Tuning an antibody Fv against an HTH AsnC-type protein

The target is an HTH AsnC-type domain-containing protein, from a family of helix-turn-helix transcriptional regulators.

Target sequence: MDTIDRRLLALLRHDARAAVADLAIALGVSRGTVTNRMAKLQRDGVIAGYTVRLGAEADPDGIRAWTAIAVEGHQQRVVQALLGEAGIAALHDTNGRWDLLAELRVGSLAELSKVLERVRAIPGVSASETSVHLHSYRT

Starting Fv: VH: EVTLKESGPALVKPTQTLTLTCTFSGFSGSGEGIRSGWIRQPPGKALEWLANIYKDDRKHYNPSLKNRLTISKDTSKNQVVLTMTNMDPVDTATYYCARRDNGDIWVWGQGTMVTVSS VL: DIQMTQSPSSLSASVGDRVTITCLASEDIYGDVAWYQQKPGKAPKLLIYAADNLQSGVPSRFSGSGSGTDYTLTISSLQPEDFATYYCQQELGGKFTFGGGTKVEIK

Computed backbone of the complex, before any changes:
Amino acid sequence: MDTIDRRLLALLRHDARAAVADLAIALGVSRGTVTNRMAKLQRDGVIAGYTVRLGAEADPDGIRAWTAIAVEGHQQRVVQALLGEAGIAALHDTNGRWDLLAELRVGSLAELSKVLERVRAIPGVSASETSVHLHSYRT
Amino acid sequence: EVTLKESGPALVKPTQTLTLTCTFSGFSGSGEGIRSGWIRQPPGKALEWLANIYKDDRKHYNPSLKNRLTISKDTSKNQVVLTMTNMDPVDTATYYCARRDNGDIWVWGQGTMVTVSS
Amino acid sequence: DIQMTQSPSSLSASVGDRVTITCLASEDIYGDVAWYQQKPGKAPKLLIYAADNLQSGVPSRFSGSGSGTDYTLTISSLQPEDFATYYCQQELGGKFTFGGGTKVEIK
Repeated sequence: MDTIDRRLLALLRHDARAAVADLAIALGVSRGTVTNRMAKLQRDGVIAGYTVRLGAEADPDGIRAWTAIAVEGHQQRVVQALLGEAGIAALHDTNGRWDLLAELRVGSLAELSKVLERVRAIPGVSASETSVHLHSYRT
Repeated sequence: EVTLKESGPALVKPTQTLTLTCTFSGFSGSGEGIRSGWIRQPPGKALEWLANIYKDDRKHYNPSLKNRLTISKDTSKNQVVLTMTNMDPVDTATYYCARRDNGDIWVWGQGTMVTVSS
Repeated sequence: DIQMTQSPSSLSASVGDRVTITCLASEDIYGDVAWYQQKPGKAPKLLIYAADNLQSGVPSRFSGSGSGTDYTLTISSLQPEDFATYYCQQELGGKFTFGGGTKVEIK
């Protein structure tokens, strides 16, 4: 992957719907070069796909939270249990005061409460702290 | 590779307070929290757990000894300290510190012999 | 608190024998068990963690198994250097419980 490919990917990550003509101008290449490079990146699996990001009111899983988790016991067993929880969108090992950080995405506060109850019930989870996102300034 | 070293007195008189320090060295990565504990073994006897301390400073003590034990950590010195009050000859033992790494493994120090005698 | 009952308390076996040591937990510990080997005058050495995971550098003749409340350390072919005392240990809930130990003597 060369410098043109990297710059093309950066432009598409900013605006995946940028016109080929505008990409060509930004990159200093022909429209044919942009088209050929995009097709190659897709064919080679460098571009795996495209998606949409929904606004908060349109998102059915609009409640977002972080849950920090302390583990006293076998951590990998706790991790496997957490990975089976549909309301957890991401899970990370962390340094510092906590062992794990989970990102939750659920449709309601009632659903959030049930997820948190199941998390606390996992054998080996000794503590958790949840921070519900009230407003996101940058994502 | 993290290593552990117990330090403290080899001889303590009855009724005195024992203070043991576990010093960790060979850390990689900054800001890693300490998960640690202390275990003892009287001569010829089984291992006996004393206390654990976790990243969020949560502490657990052997219930039969909890009124005599205090565990604390000093992250600026990479140390964990155990204090045991009112020592008695039956407390004569080898004292080990241990540290849990990021996996599910506890790493033990080599131990320090503490004799409680007049 | 969880109790760990380790058996036997001692055994004698010959080089090449298969040796089995068991630990019974008073309640489910979800595989949160470790096995240690201790030789006289030395600190305990980890053999098995999380019930069945062999620690790096431990000979493959050692293995762990079990679930729920019943856990086993097996030495498939006993060697002269395996003379030691063996301990099981659980840590569920942040507190340790050790078994009483099993002294293995080589005939």

The site centers on target residues E72 to R77, which run from a strand through a short loop into a helix. Alongside lie T94 to D99 and P123 to S126, so the surface mixes charged side chains with exposed backbone.

Binder residues are prefixed HC (heavy chain) or LC (light chain), and unprefixed residues belong to the target. Numbering is sequential along each chain. All structures and binding effects here are computed, and none has been measured.

1. The first candidate combines HC H60N, HC D104H and LC G93R. In the start, HC H60 hydrogen-bonds to E72, HC D104 lies against H74 and bonds to the Q75 backbone, and LC G93 pairs backbone to backbone with E72. Predicted binding is much weaker, and the Fv cannot be placed reliably. Disturbing several polar contacts at once may be the cause, but no single mutation can be blamed.

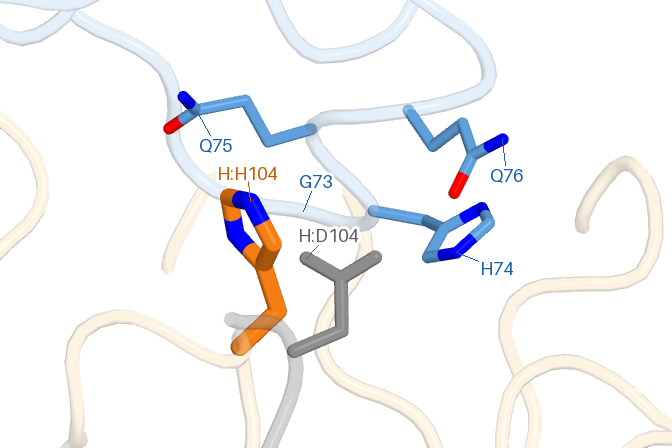
HC D104H overlaid on the earlier pose near H74, Q75 and Q76, with the old side chain gray, the new one orange and target residues blue. Only one of the repeated predictions is pictured each time, with dashes for its possible hydrogen bonds; the description keeps to bonds found in a majority of the models.

2. LC G94D replaces a CDR-L3 glycine that only grazes E72. The modelled interface deteriorates sharply, leaving no trustworthy binding mode. The added side chain may crowd the loop, and its carboxylate would probably repel E72.

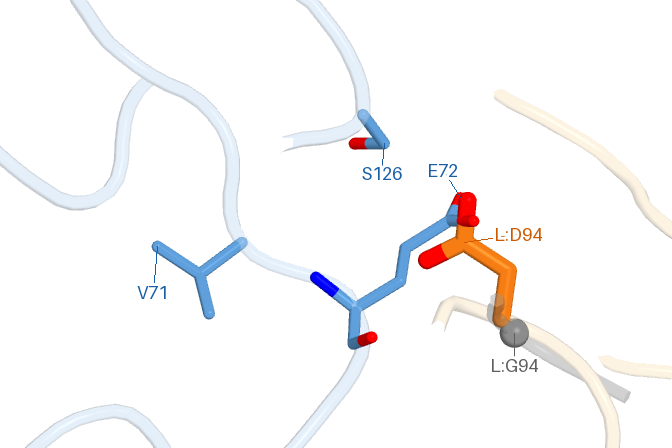
LC G94D overlaid on the earlier pose beside V71, E72 and S126.

3. HC R100K changes a CDR-H3 arginine that hydrogen-bonds to the G73 backbone, while LC G93N changes the glycine paired with E72. Predicted binding is stronger, and this becomes the running best. HC K100 keeps the G73 bond, LC N93 brushes E72 and G124, and the backbone bond to E72 passes to LC G94. A small resettling of CDR-L3 may help, though either mutation could supply the gain.

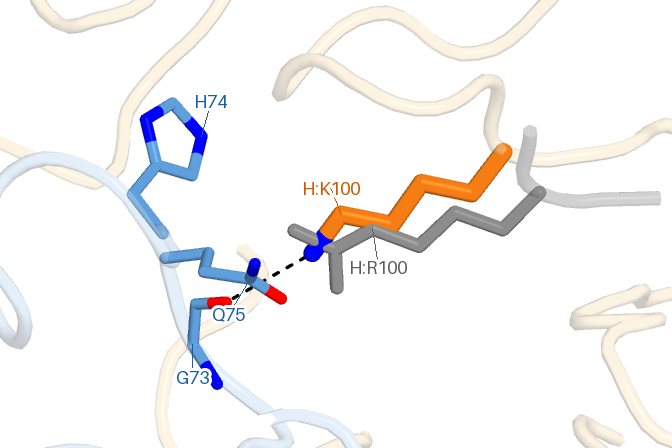
HC R100K beside G73, H74 and Q75.

4. HC D104N neutralizes a CDR-H3 aspartate that rests against H74 and Q75 and now bonds to the backbone of Q75 and Q76. The mutation is predicted to be very harmful. Asparagine keeps the packing but loses those hydrogen bonds. Q75 and Q76 begin a helix, where free backbone NH groups and the helix dipole probably favor a carboxylate over an amide.

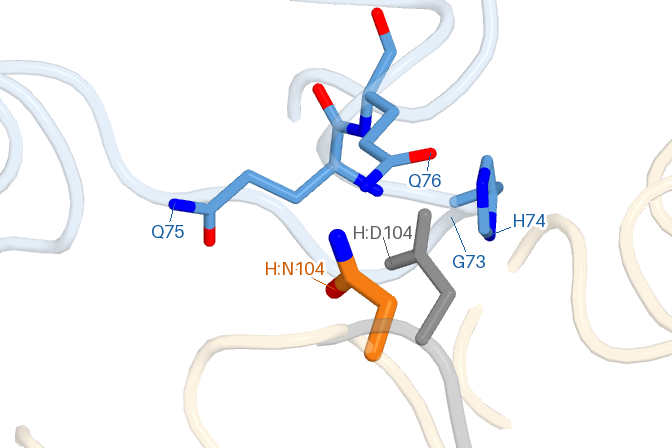
HC D104N with H74, Q75 and Q76.

5. HC Y54M swaps a CDR-H2 tyrosine lying against E72 for methionine. Predicted binding is essentially unchanged, so the tyrosine stays. Methionine also covers E72, while HC K55 gains a bond to the W98 backbone and loses its packing against D99. A flexible nonpolar chain apparently can stand in for the ring.

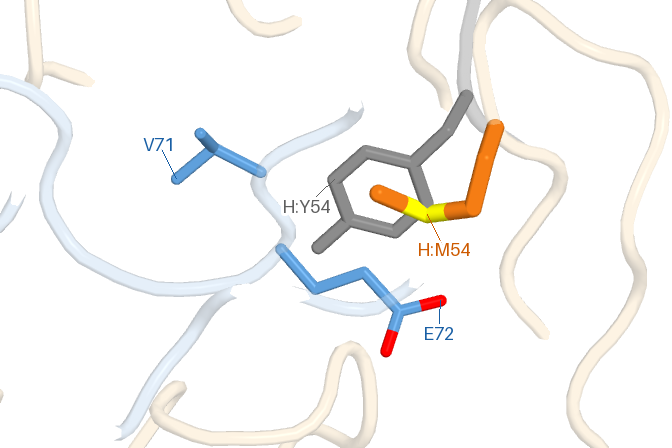
HC Y54M next to V71 and E72.

6. LC L92Y and LC N93R enlarge adjacent CDR-L3 residues, the leucine resting on P123 and the asparagine lightly touching E72 and G124. The modelled interface deteriorates badly, with no dependable pose to inspect. The loop may lack room for this much bulk. Candidate 1 also has arginine at LC 93, but neither case isolates it.

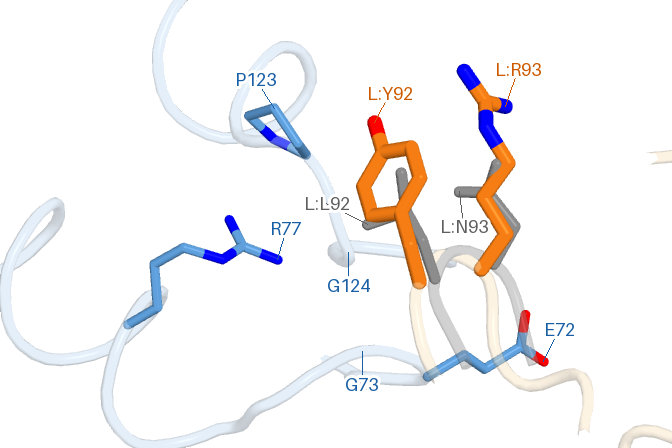
LC L92Y and LC N93R overlaid on the earlier pose near E72, P123 and G124.

7. HC K55V removes a CDR-H2 lysine that forms a salt bridge with D99, bonds to the T94 backbone and lies along R97. Much weaker binding is predicted, and the Fv's position becomes uncertain. Valine is short and uncharged, so it presumably can replace neither the lysine's reach nor its polar contacts.

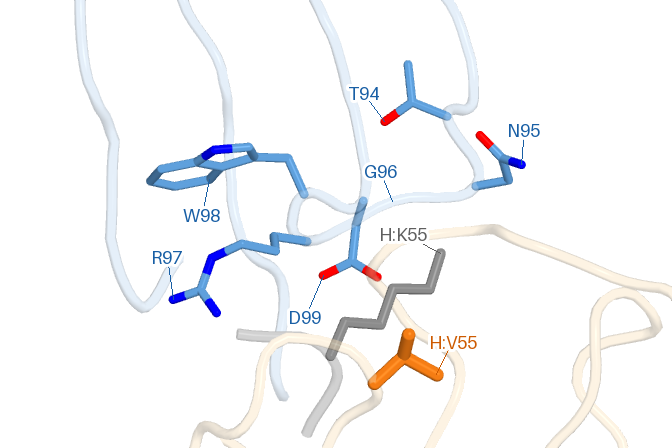
HC K55V overlaid on the earlier pose against T94 through D99.

8. LC D32L puts leucine in CDR-L1, where aspartate contacts G73, bonds to the H74 backbone and forms a salt bridge with R77. This is predicted to be severely harmful, and no credible complex emerges. Leucine has a similar shape but cannot hydrogen-bond through its side chain, so it likely covers polar target backbone without offering a partner.

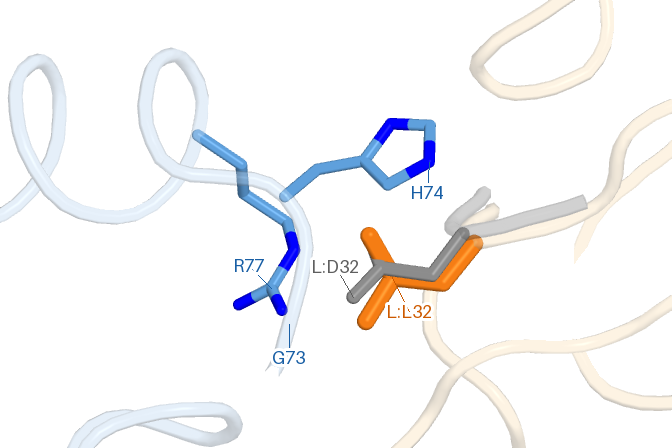
LC D32L overlaid on the earlier pose by G73, H74 and R77.

9. HC R35E reverses the charge of a CDR-H1 arginine paired with D99, and LC Y49W enlarges a framework residue that skims H74. Predicted binding is far weaker, without a reliable pose. Repulsion between the new glutamate and D99 is the natural suspect, although the tryptophan may contribute.

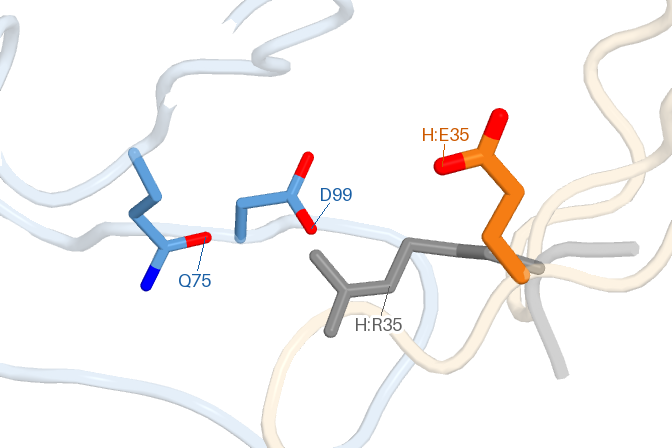
HC R35E overlaid on the earlier pose near Q75 and D99.

10. HC D56Y alters a CDR-H2 aspartate whose own backbone hydrogen-bonds to R97. The mutation is predicted to be harmless but brings no gain, and it is not kept. Tyrosine lies against R97 in place of that bond, which looks like an even trade.

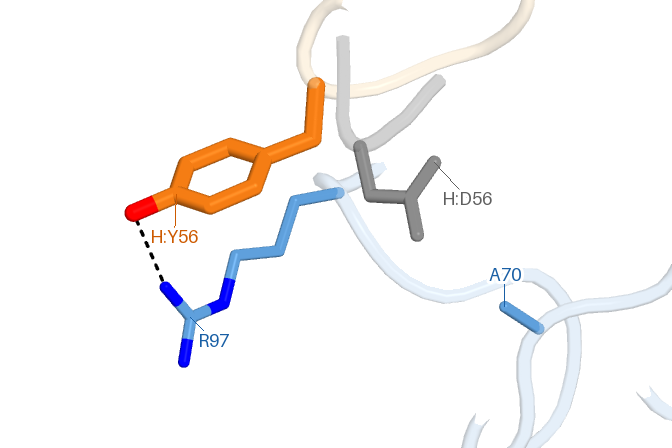
HC D56Y with A70 and R97.

11. This candidate carries HC S30Y, LC Y30Q and LC D32G. HC S30 has no lasting target contact, LC Y30 covers R77 and P123 and bonds to R77 through its backbone, and LC D32 holds G73, H74 and R77. The modelled interface deteriorates. HC Y30 still has no steady partner, LC Q30 keeps only P123, and LC G32 hardly reaches H74. The thinner CDR-L1 contact probably explains the loss, though the mutations cannot be separated.

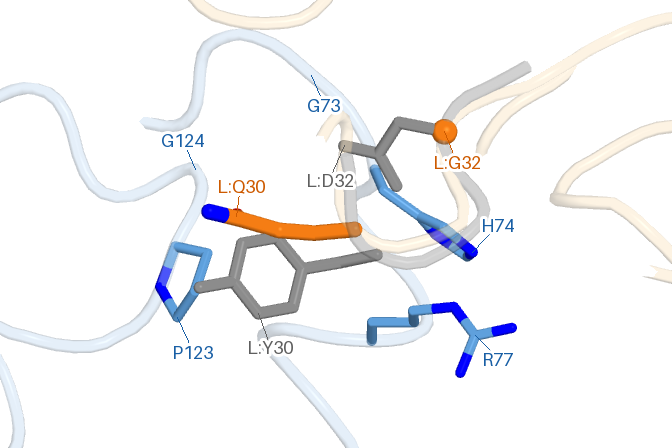
LC Y30Q and LC D32G near H74, R77 and P123.

12. HC Y54F, HC K100E and LC D32S change, respectively, the ring on E72, the lysine bonded to G73 and the aspartate bonded to H74 and R77. Together they are predicted to be very harmful, leaving the binding mode unresolved. Glutamate cannot donate the lysine's hydrogen bond and serine may be too short to reach H74, but both explanations are inferences.

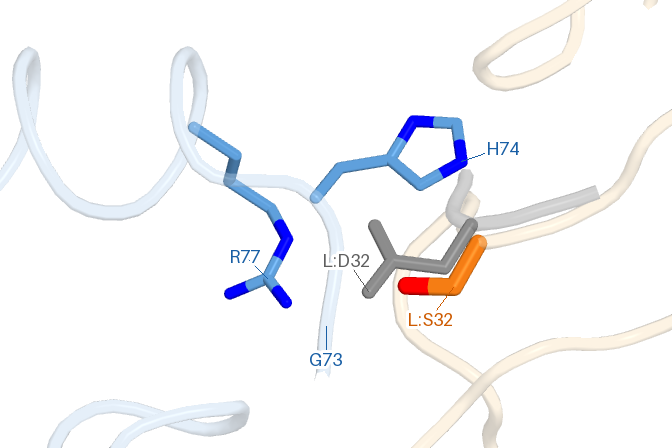
LC D32S overlaid on the earlier pose beside G73, H74 and R77.

13. LC D32Q, LC A50H and LC L92S span the light-chain CDRs, replacing the same aspartate, an alanine at the edge of H74 and the leucine on P123. Predicted binding is much weaker, and the contacts cannot be read with confidence. Glutamine and histidine could crowd H74, while serine offers P123 little nonpolar surface.

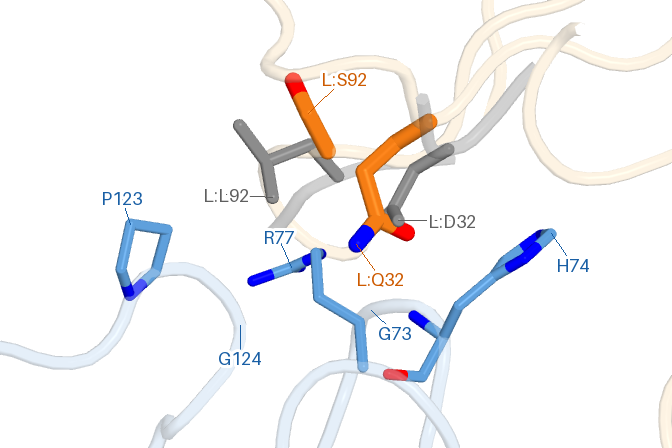
LC D32Q and LC L92S overlaid on the earlier pose near H74, R77 and P123.

14. HC D56L replaces the CDR-H2 aspartate whose backbone bonds to R97. The modelled interface improves, giving a new running best. Leucine settles against both R97 and W98, and neighboring HC K55 gains bonds to the backbone of G96 and W98. Tyrosine here engages only R97, so the benefit seems to come from how leucine fits this loop.

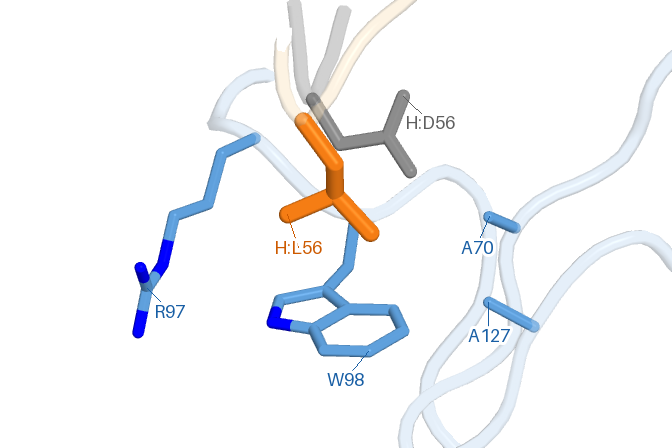
HC D56L among A70, R97, W98 and A127.

15. LC D32N removes the charge from the aspartate that bonds to the H74 backbone and pairs with R77. Predicted binding holds level, and the running best keeps its aspartate. Asparagine preserves the H74 bond without the salt bridge. The LC A50 backbone gains a bond to H74, while HC D104 loses one and LC Y30 stops packing against R77. Set beside candidate 8, this suggests that hydrogen bonding matters more here than charge.

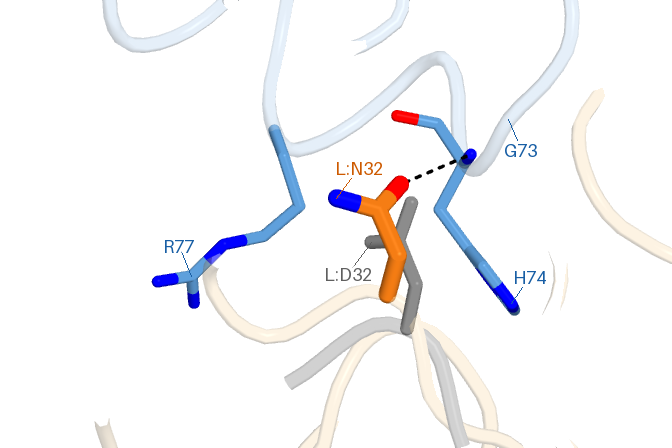
LC D32N with G73, H74 and R77.

16. HC S30G and LC I29V alter residues with no persistent target contact, and HC R35K alters the arginine paired with D99. The combination is predicted to be helpful, and all three mutations are carried forward. HC K35 retains the salt bridge and adds a bond to the V71 backbone, while HC E32 now leans on R97. The lysine's fit is a plausible cause, but the other mutations may help by reshaping their loops.

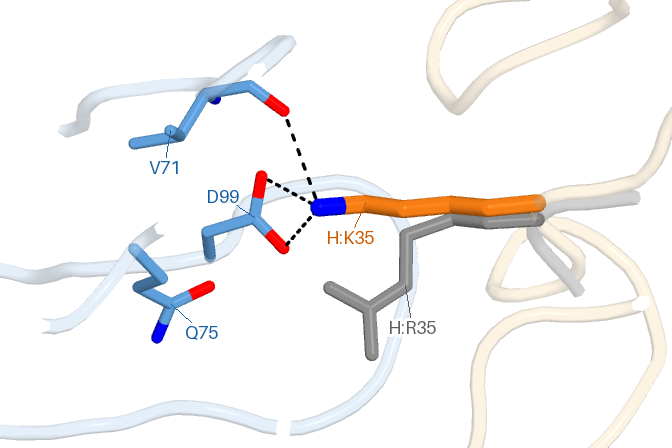
HC R35K near V71, Q75 and D99.

17. HC Y54V shrinks the residue lying on E72, and LC G94Y enlarges the glycine whose backbone pairs with that of E72. Weaker binding is predicted. Valine still touches E72, and tyrosine trades the backbone pairing for packing against E72 and G73 plus a bond to the G73 backbone. Contacts from HC R58 to S126, LC E91 to G73 and LC N93 to G124 disappear. The tyrosine may displace its neighbors, though valine's share is unknown.

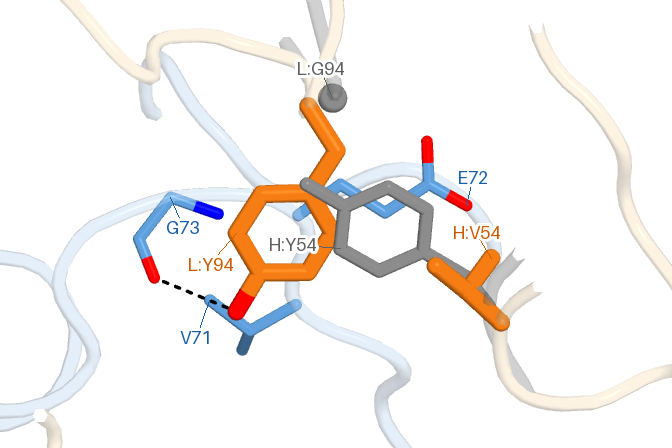
LC G94Y and HC Y54V around V71, E72 and G73.

The overall best is candidate 16, which carries HC S30G, HC R35K, HC D56L, HC R100K, LC I29V and LC G93N. Its predicted binding is far stronger than the start's, and its interface is modelled with confidence.

Final Fv: VH: EVTLKESGPALVKPTQTLTLTCTFSGFSGGGEGIKSGWIRQPPGKALEWLANIYKLDRKHYNPSLKNRLTISKDTSKNQVVLTMTNMDPVDTATYYCARKDNGDIWVWGQGTMVTVSS VL: DIQMTQSPSSLSASVGDRVTITCLASEDVYGDVAWYQQKPGKAPKLLIYAADNLQSGVPSRFSGSGSGTDYTLTISSLQPEDFATYYCQQELNGKFTFGGGTKVEIK

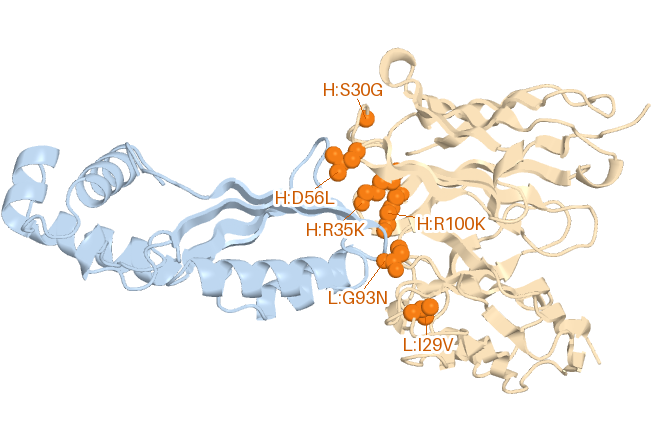
The final complex, with the target pale blue, the binder pale orange and side chains that differ from the start as orange spheres.

The predictions favor a binder that satisfies the exposed backbone from V71 to Q76. That means aspartate at HC 104 for the start of the helix, a basic donor at HC 100 for G73, and aspartate or asparagine at LC 32 for H74. Around D99 they favor positive charge, supplied by lysines at HC 35 and HC 55, with leucine at HC 56 covering R97 and W98.

In the best model, HC R58 and HC H60 hold E72, backed by packing from HC 54, where methionine does about as well as tyrosine. LC Y30 and LC L92 cover P123, and LC 94 remains glycine. The predictions argue against neutralizing HC D104, or placing valine at HC 55, leucine at LC 32 or aspartate at LC 94. With less certainty, because those mutations come in groups, they also disfavor acids at HC 35 or HC 100 and bulky additions to CDR-L3.